A binder to this site on the DUF4248 domain-containing protein from Chitinophaga had to deal with a chemically mixed surface. Aromatic and aliphatic side chains lay among amides and charged groups, across helices and the loops joining them, so covering the greasy parts risked burying a polar group without a partner.

The target sequence: MKEKEAFRIKAMNTKELANSYGVSRRVFNTWLQPFIADIGPRRGHYFTTLQVKMILDKLGPYNLGAE

The starting antibody Fv: VH: QVQLQQSGAELSKPGASVKMSCKASGYTFAYYFMHWIKQRPGQGLEWIGYIFARNGKIEYNQNFKDKATLTADKSSSTAYMELSSLTSEDSAVYYCARQELPYLYWGQGTTLTVSS VL: DIQLTQSPSSLAVSAGDNVTMSCKSSQSVFSELSDKNQLAWYQQKPGQSPKLLIYWASTRESGVPDRFTGSGSGTDFTLTISRVQVEDLAIYYCHQMYSPPTFGGGTKLEIK

The two are predicted to dock like this:
């Protein structure tokens, strides 16, 4: 019985998201490309916390302990 | 050498189900979405859905959510599609296709004929 | 959903002719993630699966002859085949990968 009290949705760029998933940016971008229109434009080079939530809904969790 | 080898032609009766396979080789199966596409004789291409081999997450074309069931077996690097409650409208060539950025790499197709 | 409209639906030309076909999308297919238009062209010869010709609207896949040229941006895209050859008889499809992925209706090219 374990709760992820430290798990928080934060603003992230593609490099940080790829690292969280344990893949290269190229592979991550392959995953993200079909959904980027629904997710919308980044602020600068960062996805907002809401956009990161949408990414997790589309791709599944990147949780290092689970994957 | 990336290869997608699909299972052989199927002849089925209305009301039955069929399960076809797509064996992948030459790449890390878990890293890619596998798409399925339908093409009826003399018709265009119709997207059925994809399965994310990493975790089994699936999206279906709304028109196929009650028709198709997608699964994947990471240990055999094989994707499957089951079609249920077959009708003559299901007679088609079905392709599996690995997602690349930003295109598809296609298998050779499986021909399904549903006849009464 | 992004609709892709191809025109013409078919055409017949003589070997050696230059041909142009159109693919128009209902909304932009530009990807700010890649800074490129997310649009591909496939060739499907009779009895075969589709083969990739062009991706990112204008990048030719390895092994594709340079007589195949993709161009366009935003919502308007073009495939041009210079000096058409008999083996170019096929249906040509455009494709975009935003979910749900969609295909154009195809342009059938006949030689004669």
């Amino acid at each position: 019985m374990k709760e992820k009290e430290a798990f928080r949705i934060k603003a992230m760029n593609t490099k940080e998201l790829a690292n969280s998933y344990g893949v290269s940016r190229r592979v991550f971008n392959t995953w993200l490309q079909p959904f980027i229109a629904d997710i919308g434009p980044r602020r600068g080079h960062y996805f907002t916390t809401l956009q990161v939530k949408m990414i997790l809904d589309k791709l599944g969790p990147y949780n290092l302990g689970a994957e | 050498q990336v290869q997608l080898q699909q299972s052989g032609a199927e002849l089925s009766k209305p009301g039955a189900s069929v399960k076809m396979s797509c064996k992948a080789s030459g790449y890390t199966f878990a890293y890619y979405f596998m798409h399925w596409i339908k093409q009826r004789p003399g018709q265009g291409l119709e997207w059925i859905g994809y399965i994310f081999a990493r975790n089994g997450k699936i999206e279906y074309n709304q028109n196929f959510k009650d028709k198709a069931t997608l699964t994947a077996d990471k240990s055999s690097s094989t994707a499957y599609m089951e079609l249920s409650s077959l009708t003559s409208e299901d007679s088609a060539v079905y392709y599996c296709a690995r997602q690349e950025l930003p295109y598809l790499y296609w298998g050779q197709g499986t021909t399904l004929t549903v006849s009464s | 959903d992004i609709q892709l409209t191809q025109s013409p639906s078919s055409l017949a030309v003589s070997a050696g002719d230059n041909v142009t076909m159109s693919c128009k999308s209902s909304q932009s297919v530009f990807s700010e993630l890649s800074d490129k238009n997310q649009l591909a062209w496939y060739q499907q010869k009779p009895g075969q699966s589709p083969k990739l010709l062009i991706y990112w609207a204008s990048t030719r896949e390895s092994g594709v002859p340079d007589r195949f040229t993709g161009s366009g941006s935003g919502t308007d895209f073009t495939l041009t085949i210079s000096r058409v050859q008999v083996e170019d008889l096929a249906i040509y499809y455009c494709h975009q990968m935003y979910s749900p992925p969609t295909f154009g209706g195809g342009t059938k090219l006949e030689i004669k």

All structures and binding effects described here were computed, and none was measured in a laboratory. Numbering runs sequentially along each chain and follows no antibody scheme. Binder residues are always marked heavy or light, and unmarked residues belong to the target. The starting design was the first running best.

When light L33Q+S34L+Y98F was introduced, predicted binding weakened. Light Leu33, in CDR-L1, had rested against Asn29 and Leu32, whereas the glutamine lay against Ile36. The new light Leu34 only grazed the target, and light Phe98, in CDR-L3, kept the tyrosine's contacts with Ile36 and Ala37. Trading a hydrophobic contact for a polar side chain was a plausible cost, but the edits were not separated. The starting design stayed.

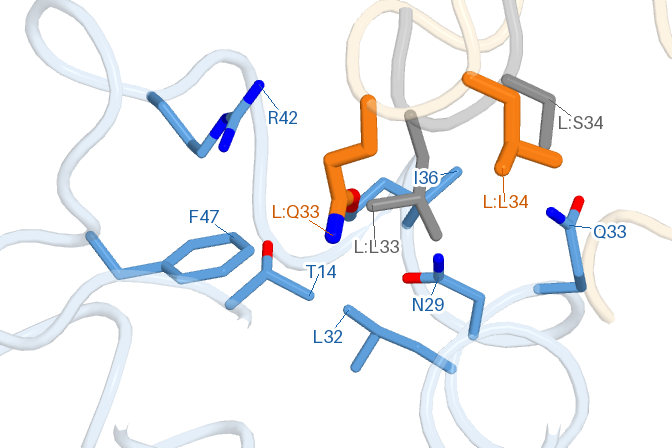
Light L33Q and S34L near Asn29, Leu32, Gln33 and Ile36, with old side chains in gray, new ones in orange and target residues in blue. Each close-up shows one of several predicted models, with close polar atoms joined by dashes; the description keeps to bonds found in a majority of the models.

The computed outcome for heavy F33I+Y50R with light Q38N was a large loss, and the edits were dropped. Heavy Phe33 in CDR-H1 had covered Trp31 and Phe35, heavy Tyr50 in CDR-H2 had also met Phe35, and light Gln38 had touched Gln33. The variant could not be placed reliably, so its contacts were unknown. Removing two rings from an aromatic patch while adding a charge may have been too disruptive.

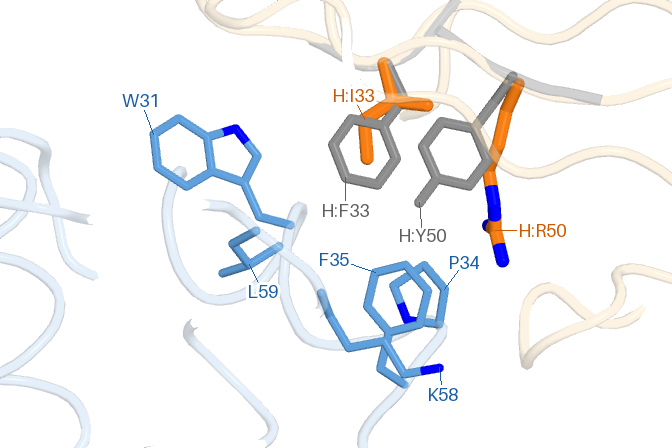
Heavy F33I and Y50R, laid onto the earlier design's pose, near Trp31, Pro34 and Phe35.

Set against the running best, the heavy Y31H+K57R variant was predicted to bind better. In CDR-H1, histidine preserved the tyrosine's contacts with Val23 and Val27 and the backbone hydrogen bond to Trp31. In CDR-H2, heavy Lys57 had hydrogen-bonded to the backbone of Asp57; arginine bonded to the backbones of both Asp57 and Lys58 and lay along Leu59 and Gly60. A guanidinium can serve several carbonyls at once, which may have helped, although neither edit was tried alone. Both were carried forward.

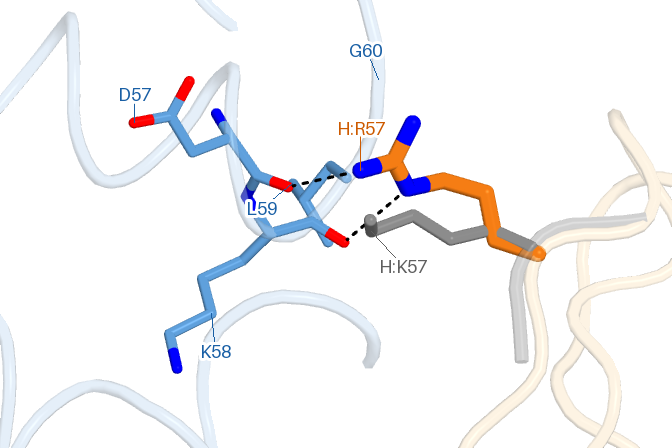
Heavy K57R beside Asp57, Lys58, Leu59 and Gly60.

Light S31A rendered the binder more potent in the prediction, and was kept. The CDR-L1 serine had hydrogen-bonded to Gln33, while the alanine sat against Ile36. Heavy Phe33 and heavy Tyr50 now reached Pro34, and heavy Arg57 reached Phe35. Meanwhile light Leu33 left Asn29 and Leu32, and light Tyr98 left Ile36. Giving up a hydrogen bond had apparently let the whole Fv settle differently on the hydrophobic stretch from Pro34 to Ile36.

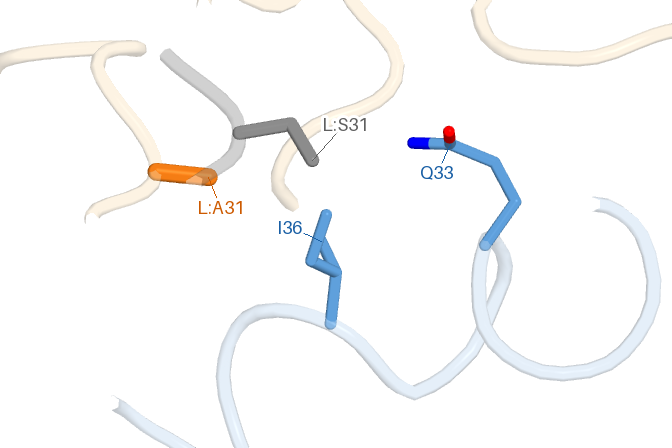
Light S31A beside Gln33 and Ile36.

With heavy E100S, modelled recognition of the target deteriorated sharply. Heavy Glu100, in CDR-H3, had formed a salt bridge with Arg26. Serine, short and uncharged, only brushed Arg26 and Thr30. Since this was a lone edit, the lost charge pair was the likeliest explanation, and the glutamate stayed.

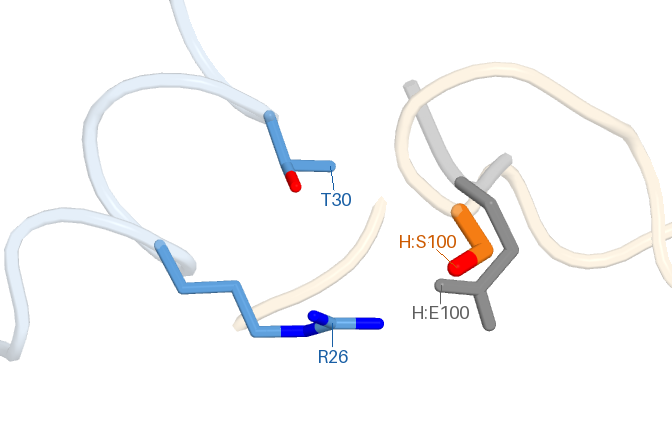
Heavy E100S beside Arg26 and Thr30.

When heavy F52L was introduced into CDR-H2, predicted binding weakened. Leucine still touched Trp31, as the phenylalanine had, but heavy Phe33 lost Phe35, and heavy Arg54 lost both Tyr21 and its hydrogen bond to the Leu59 backbone. New contacts from heavy Tyr32 to Val27 and from heavy Arg57 to the Lys58 backbone did not compensate. The flat ring probably fitted the tryptophan and supported its neighbours better, and it was retained.

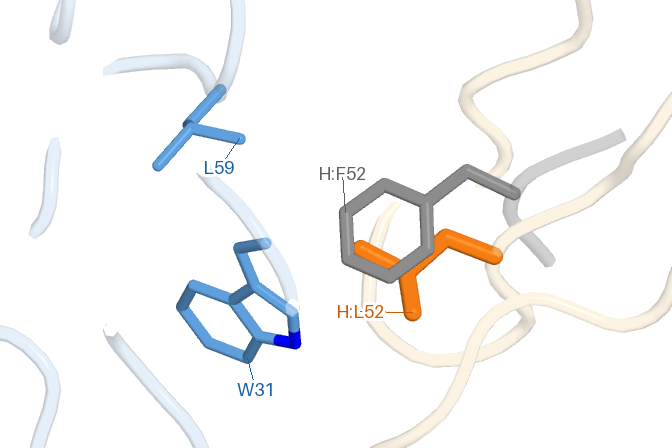
Heavy F52L beside Trp31 and Leu59.

For heavy T28I+N55S with light S34N, the computed outcome against the running best was a gain. Heavy position 28 had no lasting contact with either side chain, and light position 34 only skimmed Ile36 before and after. Heavy Asn55 gave up a hydrogen bond to the Leu59 backbone, leaving a serine that scarcely met that residue. These contacts did not explain the gain, and no one edit could be credited. All three entered the running best.

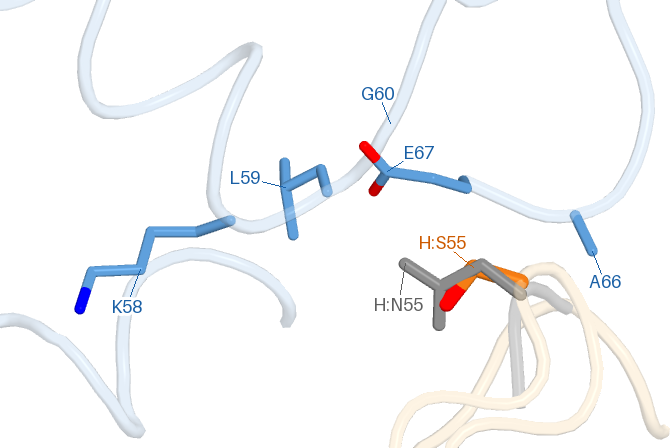
Heavy N55S near Lys58, Leu59 and Gly60.

The light L33W variant proved inferior to the running best in predicted binding. By now light Leu33 was nestled among Ile36, Ile39, Arg42 and Phe47. Tryptophan kept Ile36, reached Asn29 and Leu32 and made a backbone hydrogen bond with Arg42, but it no longer lay against Ile39 or Phe47. Heavy Tyr50 also lost Pro34, though small contacts appeared elsewhere. The indole seemed too bulky to sit where the leucine had, and it was not kept.

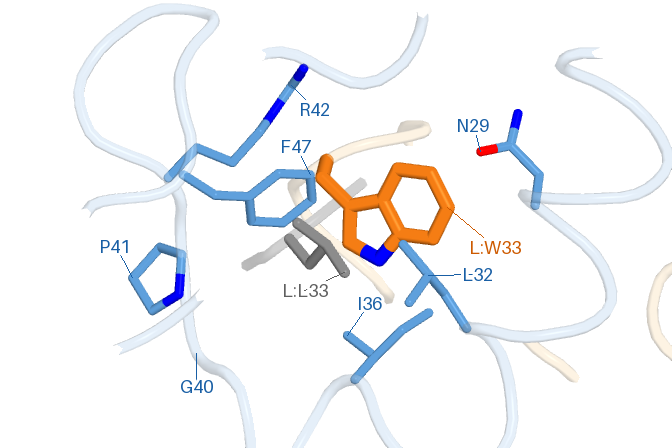
Light L33W among Asn29, Leu32, Ile36, Arg42 and Phe47.

Light Y98M left the binder neither more nor less potent in the model. Methionine touched Ala37 just as the tyrosine had, and heavy Tyr32 picked up a hydrogen bond to Arg26 without evident benefit. The modest contact with Ala37 apparently needed no aromatic ring. The running best was unchanged.

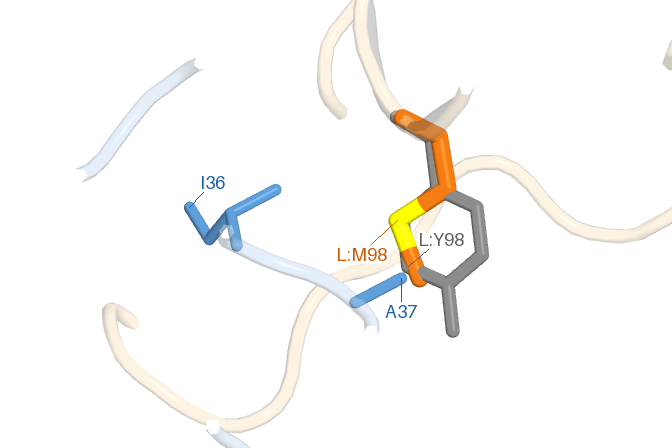
Light Y98M beside Ile36 and Ala37.

Once heavy F52Y was made, predicted recognition deteriorated severely. The tyrosine kept the contact with Trp31 and added one with Leu59, so the contacts alone did not account for the loss. Its hydroxyl may have been pushed into a tight, nonpolar space with nothing to bond to. Together with the leucine result, this suggested a position that required a ring without a polar tip, and phenylalanine stayed.

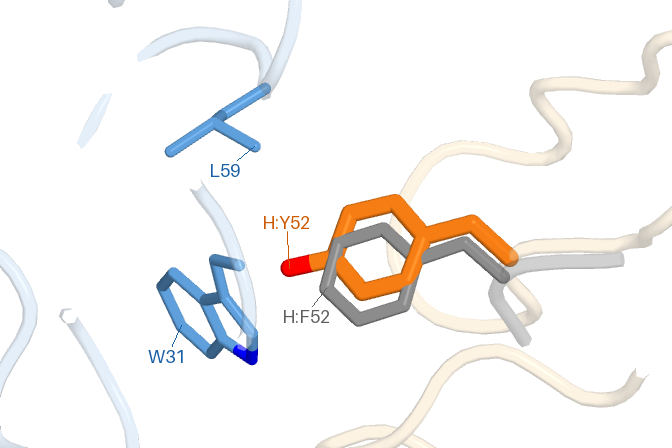
Heavy F52Y beside Trp31 and Leu59.

Introducing heavy Y32I+F33M weakened modelled binding. Heavy Tyr32 had only skirted Val27 and Thr30, and isoleucine made no consistent contact. Heavy Phe33 had spanned Trp31, Pro34 and Phe35, but methionine missed Phe35. Heavy Phe52 gained Leu59, while heavy Arg54 lost its hydrogen bond to the Tyr62 backbone. Poorer coverage of the aromatic patch was a reasonable reading, though either edit could have contributed. Neither was kept.

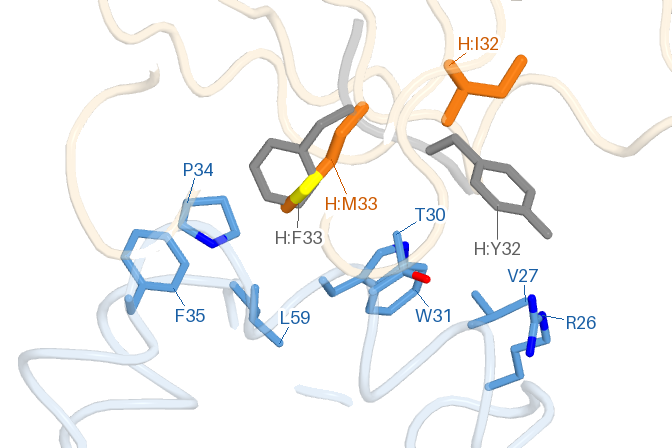
Heavy F33M and Y32I near Val27, Thr30, Trp31, Pro34 and Phe35.

The predicted outcome for heavy L101A+P102A with light S99R was a wash. In CDR-H3, heavy Leu101 had lain against Asn29 and Thr30, and the alanine instead made a backbone hydrogen bond with Thr30. Heavy Ala102 met Gln33 more fully than the proline had, and light Arg99 reached Ala37, where the serine had lacked a stable partner. Heavy Gln99 lost Pro34 and light Leu33 lost Ile39, while other contacts formed. Gains and losses may have cancelled, and the running best stood.

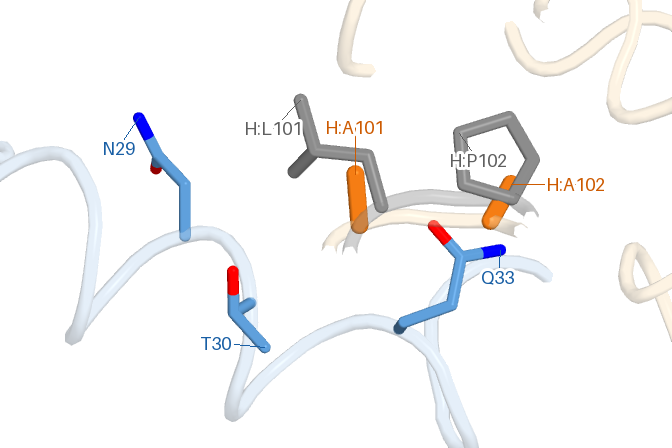
Heavy L101A and P102A beside Asn29, Thr30 and Gln33.

The variant with heavy L101A and light S99R, retaining heavy Pro102, was indistinguishable from the running best in computed binding. Here heavy Ala101 made only glancing contact with Thr30 and Gln33, and light Arg99 again met Ala37. Proline or alanine at heavy position 102 thus mattered little in this setting. Heavy Leu101 either contributed little against its polar partners or was compensated by the arginine. Neither edit was adopted.

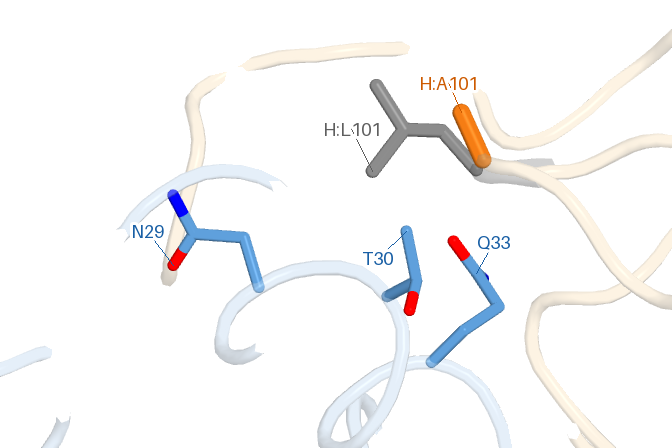
Heavy L101A beside Asn29, Thr30 and Gln33.

Light Y98T made no appreciable difference to predicted potency. The short threonine hardly reached Ile36 or Ala37, so even loosening the tyrosine's contact with Ala37 carried no clear cost. As with methionine, the result pointed to a tolerant position at the rim of the interface. The tyrosine remained.

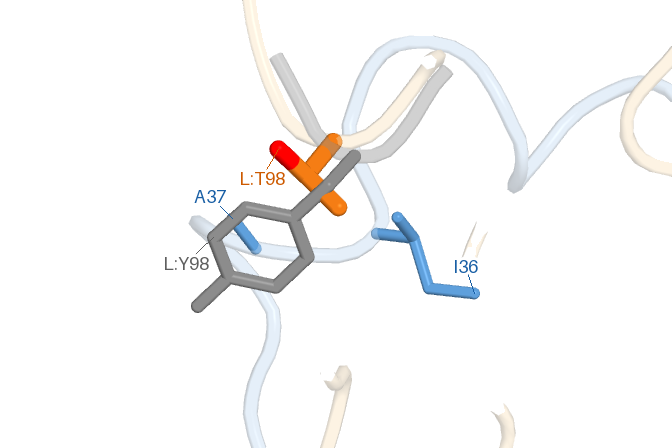
Light Y98T beside Ile36 and Ala37.

With light A31P+L33K, modelled recognition deteriorated greatly. Proline held only a trace of the alanine's contact with Ile36. Lysine abandoned the leucine's site among Ile36, Ile39, Arg42 and Phe47, and merely grazed Arg42 and Gly44. Light Glu32 lost Pro41 and heavy Gln99 lost Gln33, although light Tyr98 regained Ile36. A positive charge would suit a greasy hollow bordered by arginine poorly, and proline may have distorted CDR-L1. Their shares were unresolved, and both were discarded.

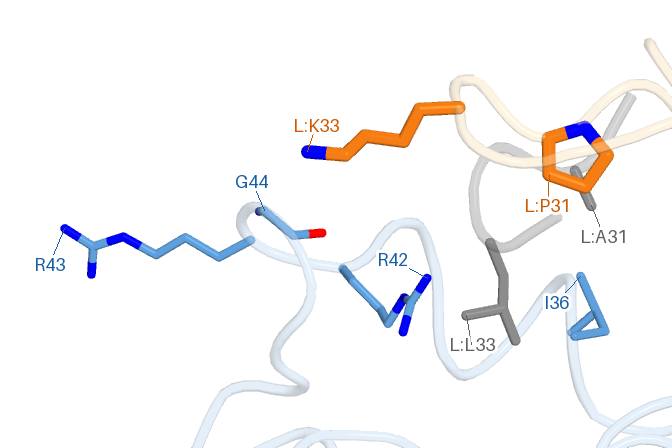
Light L33K and A31P, with the old binder laid onto the new pose, near Ile36, Arg42, Arg43 and Gly44.

When light L33Y was introduced, predicted binding weakened greatly. Tyrosine kept Ile36, Arg42 and Phe47, added Asn29 and Leu32, and formed hydrogen bonds with Thr14 and Asn29, plus a backbone one with Arg42. Yet it lost Ile39, while light Ala31 lost Ile36, heavy Tyr50 lost Pro34 and heavy Gln99 lost Gln33. Like tryptophan, the larger side chain seemed to shift the binder off its seat, and new contacts there and elsewhere did not repay that. Leucine stayed.

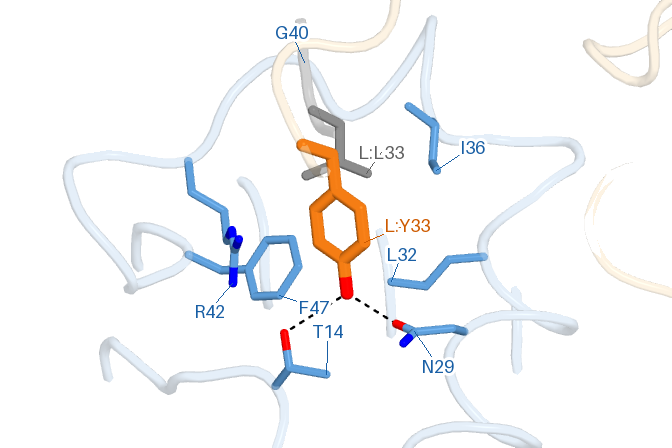
Light L33Y among Thr14, Asn29, Leu32, Ile36, Arg42 and Phe47.

The computed outcome for heavy R57K with light A31S, which restored two starting residues, was a large loss. Heavy Arg57 had lain against Phe35 despite the like charge of nearby Lys58; lysine returned to the Asp57 backbone. Light Ser31 exchanged Ile36 for its old hydrogen bond to Gln33. Heavy Phe33 and heavy Tyr50 both lost Pro34, heavy Arg54 lost its bond to the Leu59 backbone, and several starting contacts reappeared. This suggested a return to the earlier seating, without apportioning the cost between the edits. The reversal was not kept.

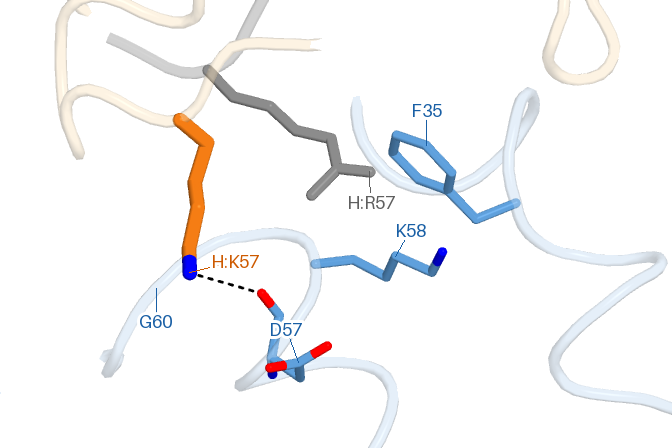
Heavy R57K near Phe35, Asp57, Lys58 and Gly60.

The best design overall carried heavy T28I+Y31H+N55S+K57R and light S31A+S34N. It was predicted to bind far better than the start, with a confidently modelled interface.

Its sequence: VH: QVQLQQSGAELSKPGASVKMSCKASGYIFAHYFMHWIKQRPGQGLEWIGYIFARSGRIEYNQNFKDKATLTADKSSSTAYMELSSLTSEDSAVYYCARQELPYLYWGQGTTLTVSS VL: DIQLTQSPSSLAVSAGDNVTMSCKSSQSVFAELNDKNQLAWYQQKPGQSPKLLIYWASTRESGVPDRFTGSGSGTDFTLTISRVQVEDLAIYYCHQMYSPPTFGGGTKLEIK

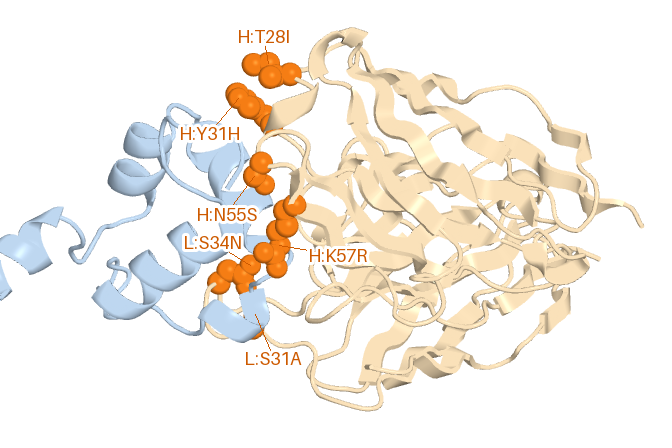
The whole final complex, with the target in pale blue, the binder in pale orange and side chains that differ from the start as orange spheres.

Taken together, the predictions favored aromatic cover for Trp31, Pro34 and Phe35. Phenylalanine was the best residue tried at heavy 52, and designs that replaced heavy Phe33 fared worse, though always in company with other edits. Heavy His31, heavy Tyr50 and heavy Arg57 bordered this patch, and heavy Arg54 tied it to the backbone of Leu59, Pro61 and Tyr62. Arg26 called for an acidic partner, supplied by heavy Glu100. On the light chain, the predictions favored compact nonpolar side chains: alanine at light 31 against Ile36, and leucine at light 33 among Ile36, Ile39, Arg42 and Phe47.

Light 98 tolerated quite different side chains, and heavy 101 and 102 and light 99 accepted the combinations tried, without predicted gain. The changes to avoid were removing the charge at heavy 100, giving heavy 52 a hydroxyl or taking its ring, restoring serine at light 31, and putting large aromatics, or probably polar and charged residues, at light 33. Extra hydrogen bonds did not raise predicted affinity where they came at the expense of this hydrophobic fit.